# Side-chain swaps in an antibody against a DUF3088 protein

The target is a DUF3088 domain-containing protein from Bacteroidota: MMEKLFLLKPDFQDVNRDAETKYFCPPCALIEGVLSFYPKLRNELAITYVDFVRPRPAIIELIGEENQGCPVLVLEDGSFLNETDAIIQHLTENYKIGQAH

The starting antibody Fv, with heavy (HC) and light (LC) chains each numbered sequentially: VH: QVQLKESGPGLVAPSQSLSITCTVSGFSLTKYSVHWVRQPPGKGLEWLGVIWGDGELNYNSALMSRLSINRDNSKSQVFLKLNSLQTDDTAIYYCARSGDGKVVGLAYWGQGTLVTVSA VL: DIQMTQSPASLSASVGETVTITCRASENIGNWLAWYQHKQGKSPQLLVYNAKNLAEGVPSRFSGSGSGTQFSLKINSLQPEDFGSYYCQHRYTYPLTFGGGTKLEIK

Co-folded model of the target and the binder:
Amino acid sequence: MMEKLFLLKPDFQDVNRDAETKYFCPPCALIEGVLSFYPKLRNELAITYVDFVRPRPAIIELIGEENQGCPVLVLEDGSFLNETDAIIQHLTENYKIGQAH
Amino acid sequence: QVQLKESGPGLVAPSQSLSITCTVSGFSLTKYSVHWVRQPPGKGLEWLGVIWGDGELNYNSALMSRLSINRDNSKSQVFLKLNSLQTDDTAIYYCARSGDGKVVGLAYWGQGTLVTVSA
Amino acid sequence: DIQMTQSPASLSASVGETVTITCRASENIGNWLAWYQHKQGKSPQLLVYNAKNLAEGVPSRFSGSGSGTQFSLKINSLQPEDFGSYYCQHRYTYPLTFGGGTKLEIK
């Protein structure tokens, strides 16, 4: 089974901040940059882009409502990584890409 | 052991602001959400809002113009603030957390604190 | 917002009887429904999540069923400690609204 990567769609609004401003997720953008450097990953990972507004049912169904934050990588055994550095380290160890400098 | 405890002012005058502190133990606020729920006298439960482990917020839309939730992770405290109080804001206020694992429901509750809004 | 219609608003039953409380959602909520017991002077207690899963420590005489828009909580062999109020809550979208409650009185 392919490991599942969830990222936030860019250009989202946050009603709790400034309803006029559009945002992006900096940790998600970093992971997206890795995907751009190593496009093969897009064929090796099941990548889903989710809306900012909660709930995020696709994530909740897999790892519970407390772990809806993005980025998150859900592993084959049902465990998950939700820290950007941990996700990158896992990719470097298991997907034959370069190391983060 | 997971515990939550609310602390509030008891009696507050209309038009003023309500502040309630939820002090938690046995878990990290950066890993688990805290929800706020209230029950007016003789009425049912009303969900007020949530602060998630990553700091994101969802509010009951009926109250969001008056309601804010904040936290201090180093003190294990979550704060509820409700502005422009009216007498129908009188209620028992609870903080609560979801259960462990894949539980999708509020498994851990504080004891509640009664707040009376009266002239 | 999704509205939760709970029935009956109150009921009385004897120890040993079986009772059923229902909850109807204004929209399809899948199985994203929780049931709570709330006794006066106490905190609410989670009974059921995801429509049918018993929370830890909840006696097996409680059971949840349903999906979509129609849900039920069944209490078999009613005990004196089961009196109190019962609430459903959907967890499908925000706000996470509760039903109006059912007050269960023991005869």

Every structure and outcome here is a model's prediction, not an experimental measurement.

## Trial 1: HC Trp52 and LC Arg91

Would glutamate in place of HC Trp52, with asparagine in place of LC Arg91, raise or lower predicted binding? Lower it sharply, most likely.

In the starting design, Trp52 of HC CDR2 rests against target Arg54, while Arg91 of LC CDR3 forms a salt bridge with target Glu65. The variant gives up both a broad ring and a positive charge, and the model cannot place it reliably. Either loss could be responsible.

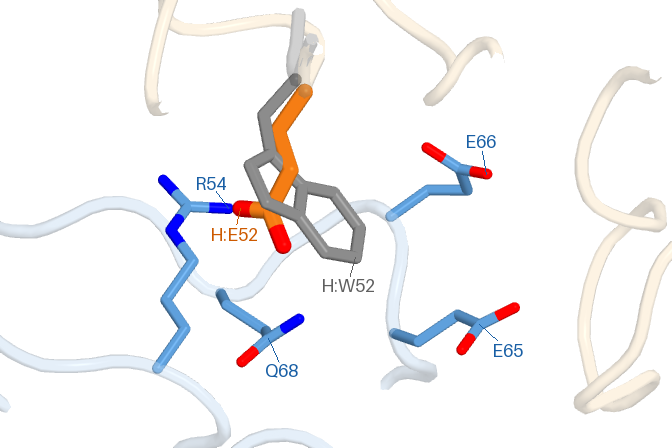
Glutamate in place of HC Trp52, overlaid on the earlier pose near target Arg54, Glu65 and Glu66, with the old side chain gray, the new orange and the target blue. Only one of the repeated predictions is pictured each time, with dashes for its possible hydrogen bonds; the discussion ignores those that don't recur across predictions.

## Trial 2: HC Val103 and LC Thr93

Do methionine in place of HC Val103 and serine in place of LC Thr93 qualify as an improvement? They don't; predicted binding is flat.

Both CDR3 positions sit at the fringe. Old and new side chains alike only graze the target, HC 103 at Glu65 and LC 93 at Pro55. HC Ser98 stops packing against target Glu65, at no apparent cost. The starting design remains the current lead.

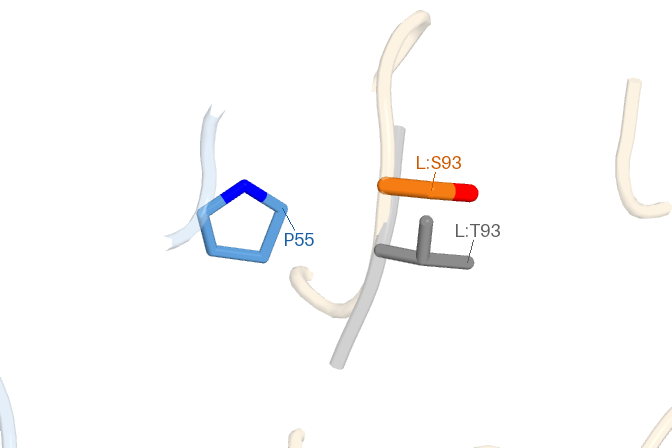
Serine in place of LC Thr93, beside target Pro55.

## Trial 3: HC Ser33 and HC Lys102

With glycine in place of HC Ser33 and proline in place of HC Lys102, is the antibody predicted to be a stronger or weaker binder? Stronger, by the model's estimate, and it becomes the current lead.

Position 33, in CDR1, loses its side-chain hydrogen bond to target Glu66 but keeps the backbone one. Lys102 only brushes the target, and proline makes no lasting contact. HC Ser98 loses several contacts, but HC Trp52 now reaches target Glu66, LC Thr93 settles against target Pro55, and LC Tyr94 hydrogen-bonds to target Gln68. Glycine may make room, or proline may steady CDR3; the paired swap cannot distinguish these.

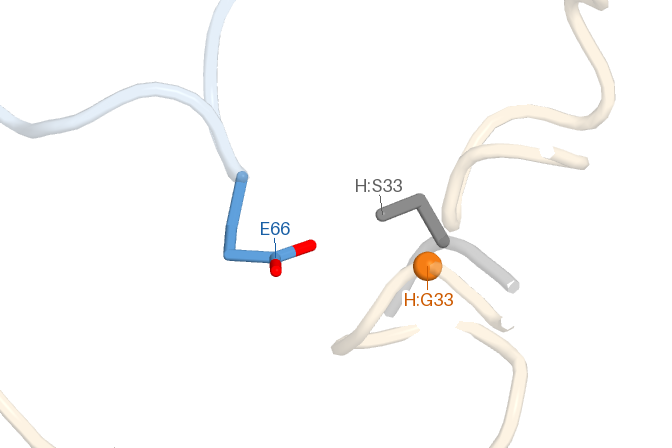
Glycine in place of HC Ser33, beside target Glu66.

## Trial 4: HC Gly33 and LC Tyr92

What would arginine in place of HC Gly33, plus phenylalanine in place of LC Tyr92, do to modelled binding? Most likely cut it severely.

No dependable complex emerges. Arginine might seem a natural partner for target Glu66, but the backbone at position 33 already bonds to that residue, so a long side chain probably has little room. Tyr92, which merely skims target Pro55, is the less likely cause.

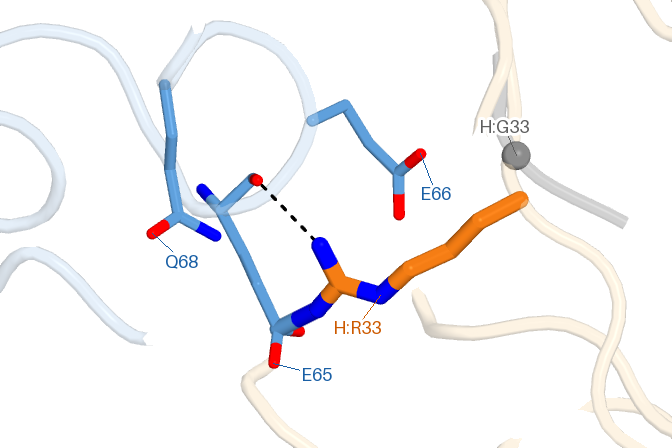
Arginine in place of HC Gly33, near target Glu65, Glu66 and Gln68.

## Trial 5: HC Leu57

Does proline in place of HC Leu57 earn a spot in the design? It does; predicted binding goes up, making this the current lead.

The backbone hydrogen bond from this CDR2 position to target Asn16 fades to a light touch, and LC Trp32 leaves target Ile60. HC Asp54 gains a hydrogen bond to the backbone of target Gly69. These contacts do not clearly explain the gain, though proline may hold the loop in a useful shape.

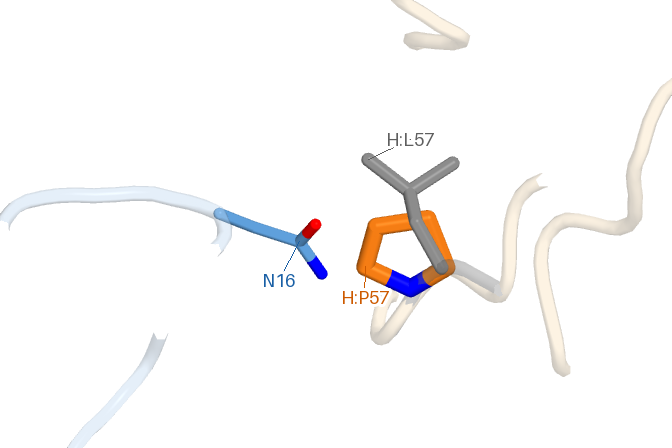
Proline in place of HC Leu57, beside target Asn16.

## Trial 6: HC Glu56

Is the variant with glutamine in place of HC Glu56 expected to be stronger or weaker than the current lead? Neither; it is predicted to be about on par, and is set aside.

Glu56 lies against target Phe52 and Arg54, close to the like-charged target Asp14. Glutamine keeps the packing and removes the charge, while HC Asp54 loses its bond to target Gly69. Either the repulsion is mild or the changes cancel.

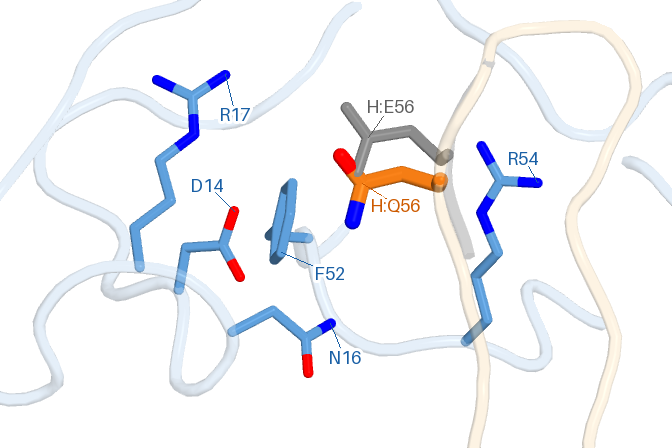
Glutamine in place of HC Glu56, among target Asp14, Phe52 and Arg54.

## Trial 7: HC Glu56 and HC Asn58

Would proline in place of HC Glu56 and glycine in place of HC Asn58 raise or lower computed binding? Lower it a great deal, by the model's estimate.

The pose becomes uncertain. Glu56 supplies packing on target Phe52 and Arg54, whereas Asn58 hardly meets that arginine. Putting a second proline and a flexible glycine around HC Pro57 could reshape CDR2, though neither swap is tested alone.

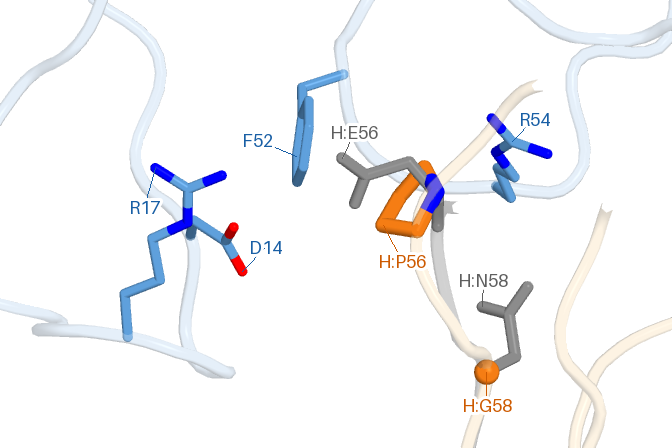
Proline in place of HC Glu56 and glycine in place of HC Asn58, overlaid on the earlier pose near target Phe52 and Arg54.

## Trial 8: LC Arg91 and LC Thr93

Are leucine in place of LC Arg91 and asparagine in place of LC Thr93 worth keeping? They aren't; predicted binding drops steeply.

The model finds no convincing fit. Leucine cannot replace the salt bridge to target Glu65, and asparagine may disturb the packing of Thr93 on target Pro55. This second poor result without Arg91 points toward the charge, but again another swap comes with it.

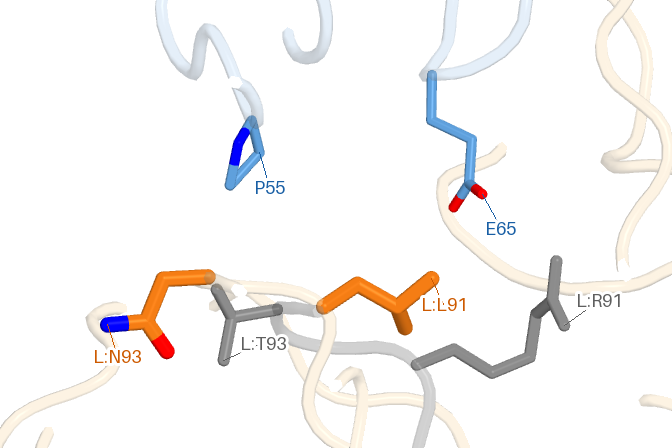
Leucine in place of LC Arg91 and asparagine in place of LC Thr93, near target Glu65 and Pro55.

## Trial 9: HC Asn58 and HC Tyr59

Are tryptophan in place of HC Asn58 and leucine in place of HC Tyr59 expected to make a stronger or weaker binder? A much weaker one, in the prediction.

Tryptophan spreads across target Phe52, Val53 and Arg54, and LC Trp32 returns to target Ile60. But leucine keeps little of Tyr59's contact with target Asn16. HC Asp54, LC Thr93 and LC Tyr94 also lose their links to target Gly69, Pro55 and Gln68, respectively. Added bulk may be shifting the antibody off its better contacts.

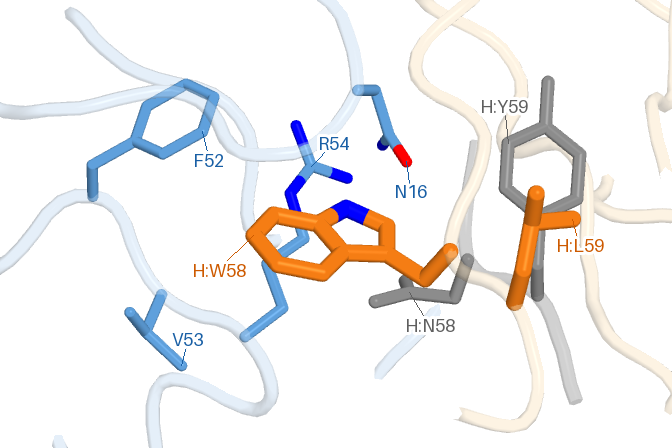
Tryptophan in place of HC Asn58 and leucine in place of HC Tyr59, near target Asn16, Phe52, Val53 and Arg54.

## Trial 10: HC Asp54

Which way would glycine in place of HC Asp54 move predicted binding? Far down, most likely.

Asp54, in CDR2, forms a salt bridge with target Arg54 and a hydrogen bond to the backbone of target Gly69. Without its side chain, the model cannot settle on a pose. The Gly69 bond disappears harmlessly in trial 6, so the salt bridge is probably the important loss.

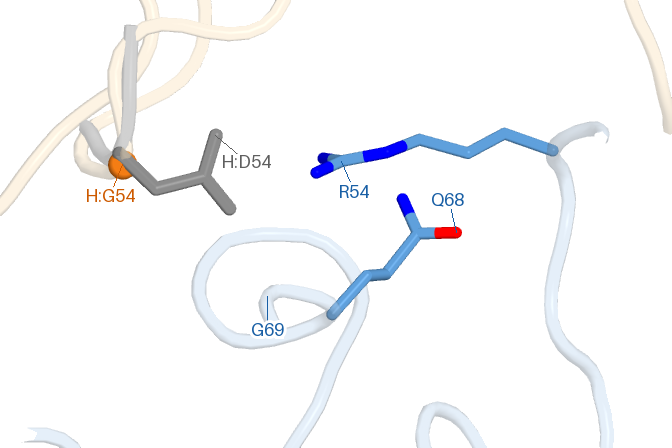
Glycine in place of HC Asp54, overlaid on the earlier pose near target Arg54 and Gly69.

## Trial 11: HC Trp52

Does arginine in place of HC Trp52 count as progress? It doesn't; expected binding falls dramatically.

Trp52 now packs against target Arg54, Glu65 and Glu66, and with arginine there is no trustworthy pose. Together with the glutamate in trial 1, this suggests that the site needs a broad, flat ring and that neither charge can stand in for it.

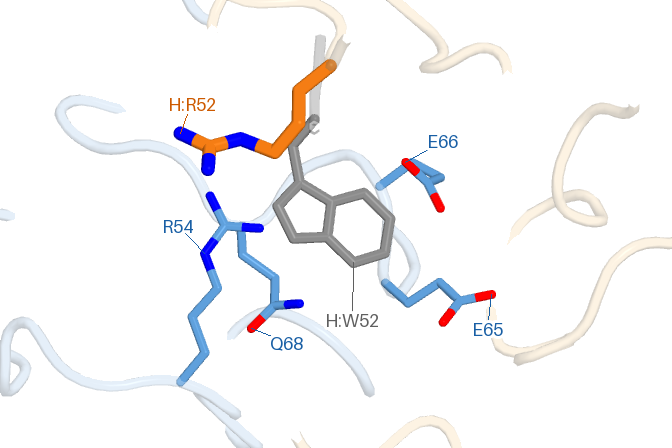
Arginine in place of HC Trp52, near target Arg54, Glu65 and Glu66.

## Trial 12: HC Tyr59

Is the antibody predicted to be stronger or weaker with arginine in place of HC Tyr59? Neither; the model rates it level with the current lead, which stays.

Arginine trades tyrosine's packing on target Asn16 for a hydrogen bond. HC Glu56 and Pro57 also engage that asparagine, while HC Asp54 lets go of target Gly69. This edge of the interface seems to accept different contacts without rewarding them.

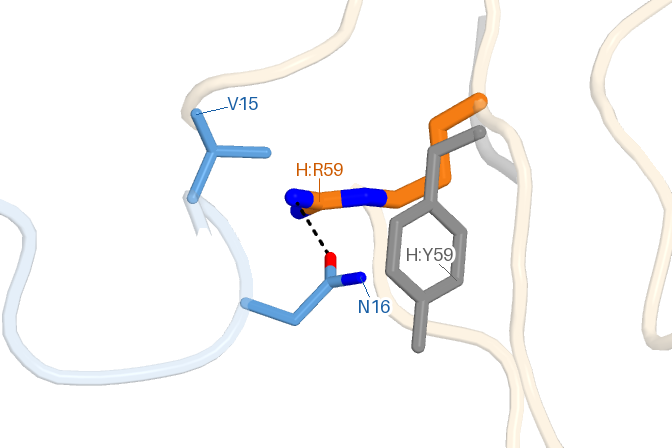
Arginine in place of HC Tyr59, beside target Val15 and Asn16.

## Trial 13: HC Val103 and LC Tyr92

Would asparagine in place of HC Val103, with phenylalanine in place of LC Tyr92, raise or lower predicted binding? Raise it, most likely, and both swaps enter the current lead.

Valine has no stable contact here, but asparagine hydrogen-bonds to the backbone of target Ile60 and Glu65 and nestles against target Gly64. Its small amide is well suited to exposed backbone. LC Trp32 regains target Ile60, and HC Asp54 loses target Gly69. Phenylalanine skims target Pro55 just as tyrosine does, so asparagine is the likelier contributor, although it is not tested alone.

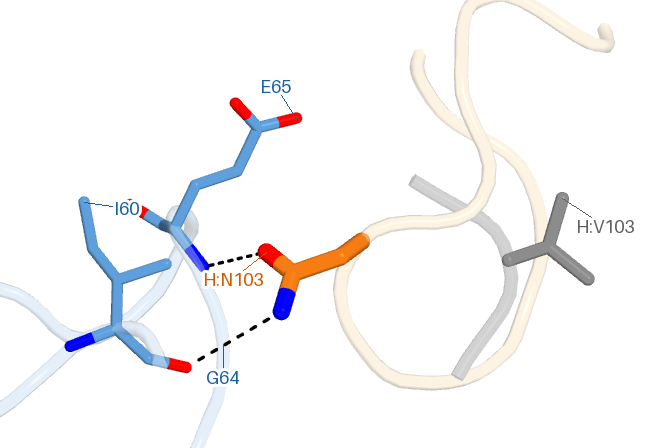
Asparagine in place of HC Val103, near target Ile60, Gly64 and Glu65, with the earlier antibody overlaid on the new pose.

## Trial 14: HC Asn58 and HC Asp100

Do arginine in place of HC Asn58 and glutamate in place of HC Asp100 make the cut? They don't; predicted binding is far lower.

Asn58 only brushes target Arg54, and Asp100 has no regular target partner, so lost contacts do not explain why the pose becomes unreliable. Arginine could crowd or repel target Arg54, or either swap could alter its own loop.

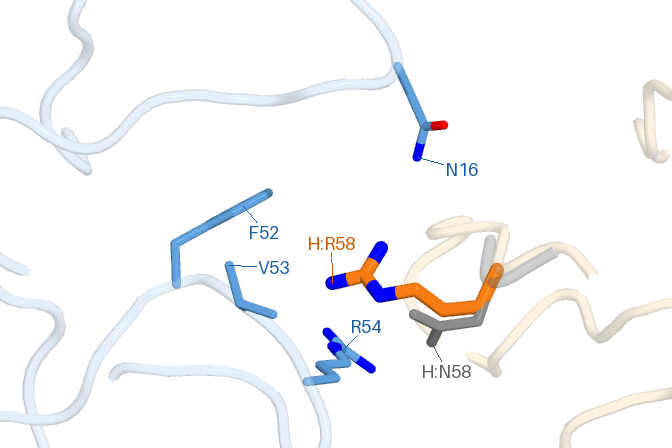
Arginine in place of HC Asn58, overlaid on the earlier pose near target Phe52, Val53 and Arg54.

## Trial 15: HC Gly33

Is serine in place of HC Gly33, restoring the original residue, expected to give a stronger or weaker binder? Much weaker, according to the model.

Serine recovers its side-chain hydrogen bond to target Glu66, yet HC Asn103 loses its bond to target Ile60 and its packing on target Gly64. This single swap shows that glycine matters in the current lead, perhaps because even a small side chain prevents close seating.

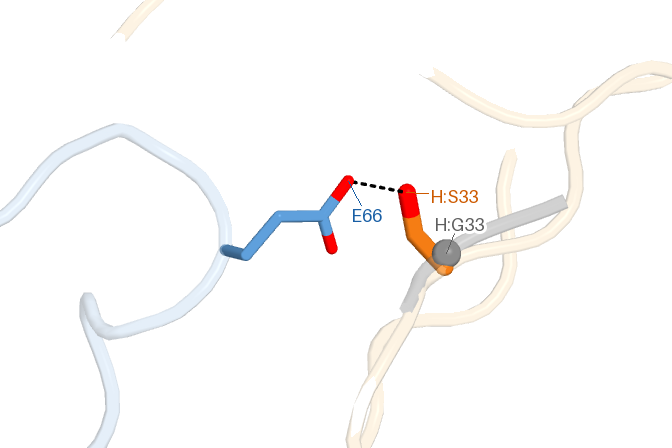
Serine in place of HC Gly33, beside target Glu66.

## Trial 16: LC Tyr94

How would serine in place of LC Tyr94 be expected to change binding? It would most likely lower it substantially.

Tyrosine's ring lies against target Arg54 and Pro55, and it also hydrogen-bonds to target Gln68. Serine offers only a bond to the backbone of target Arg54. The heavy chain picks up contacts with target Glu65, Pro55 and Asn16, but HC Tyr32, Gly33 and Trp52 all lose target Glu66. The tyrosine seems to help position the whole interface.

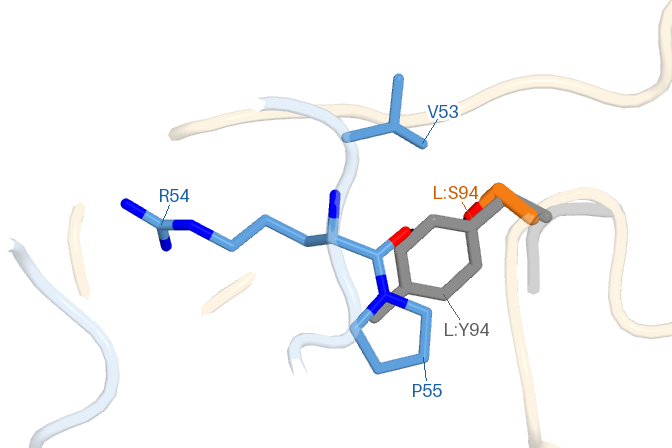
Serine in place of LC Tyr94, near target Arg54 and Pro55, with the earlier antibody overlaid on the new pose.

## Trial 17: LC Arg91 and LC Tyr94

Do glycine in place of LC Arg91 and leucine in place of LC Tyr94 qualify as an upgrade? They don't; computed binding plunges.

No credible pose remains. Glycine cannot pair with target Glu65, and leucine lacks both the flat ring for target Arg54 and Pro55 and the hydroxyl for target Gln68. Either loss might suffice.

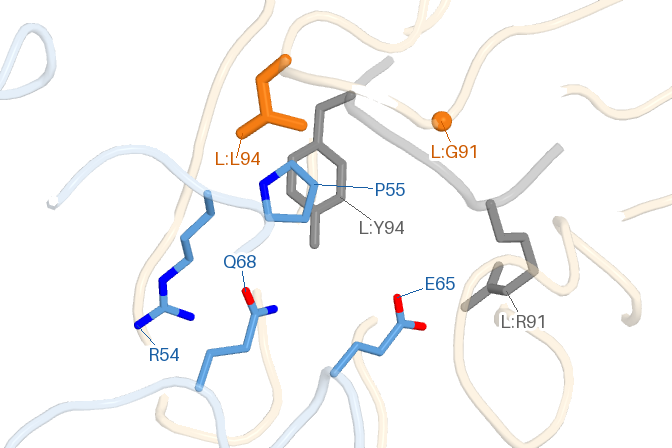
Glycine in place of LC Arg91 and leucine in place of LC Tyr94, near target Arg54, Pro55, Glu65 and Gln68.

## Trial 18: HC Asp54 and HC Tyr59

Is the variant with serine in place of HC Asp54 and phenylalanine in place of HC Tyr59 expected to be stronger or weaker? Far weaker, the model predicts.

It cannot be placed with confidence. Tyr59 hardly contacts target Asn16 in the current lead and tolerates arginine in trial 12. Suspicion falls on serine, which, like glycine in trial 10, cannot form the salt bridge with target Arg54.

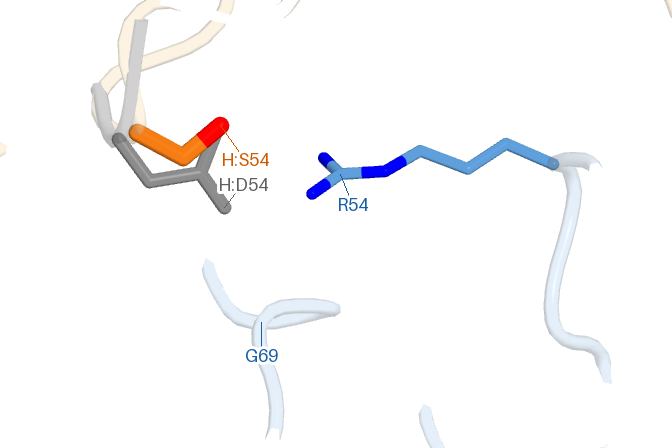
Serine in place of HC Asp54, overlaid on the earlier pose near target Arg54 and Gly69.

## The resulting design

The best design comes from trial 13 and carries HC Gly33, Pro57, Pro102 and Asn103, plus LC Phe92. It is predicted to bind far better than the start, with a confidently modelled interface.

Its sequence is: VH: QVQLKESGPGLVAPSQSLSITCTVSGFSLTKYGVHWVRQPPGKGLEWLGVIWGDGEPNYNSALMSRLSINRDNSKSQVFLKLNSLQTDDTAIYYCARSGDGPNVGLAYWGQGTLVTVSA VL: DIQMTQSPASLSASVGETVTITCRASENIGNWLAWYQHKQGKSPQLLVYNAKNLAEGVPSRFSGSGSGTQFSLKINSLQPEDFGSYYCQHRFTYPLTFGGGTKLEIK

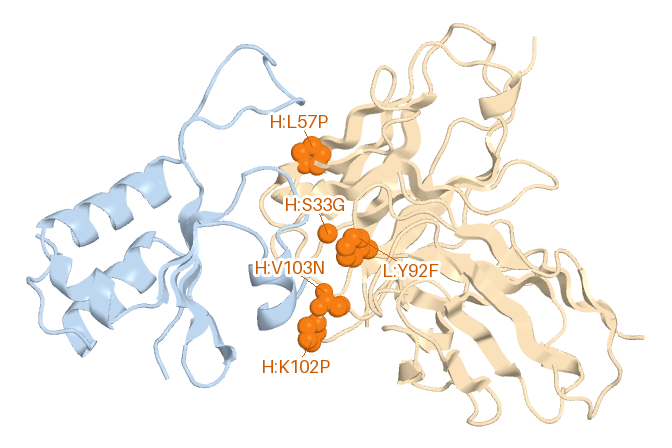
The whole final complex, with the target pale blue, the antibody pale orange and the side chains that differ from the start as orange spheres.

## What this target wants

The predictions favor an interface built around target Arg54, Glu65 and Glu66. Target Arg54 takes an acidic partner at HC 54 and aromatic packing from HC Trp52 and LC Tyr94, the latter also reaching target Pro55 and Gln68. Target Glu65 pairs with a positive charge at LC 91, although that arginine is never swapped alone. Target Glu66 meets HC Tyr32, Ser98 and the backbone of position 33, where glycine is preferred.

Around this core, the predictions favor proline at HC 57 and, less certainly, a small amide at HC 103 for the backbone of target Ile60 and Glu65. HC 56 and 59 have some latitude. The swaps to avoid are those that break either salt bridge, remove the rings at HC 52 or LC 94, or add a side chain at HC 33. Changing HC Asn58 also looks risky, though it is only tried in pairs. An extra hydrogen bond or a bigger side chain brings no predicted benefit when it costs contacts elsewhere.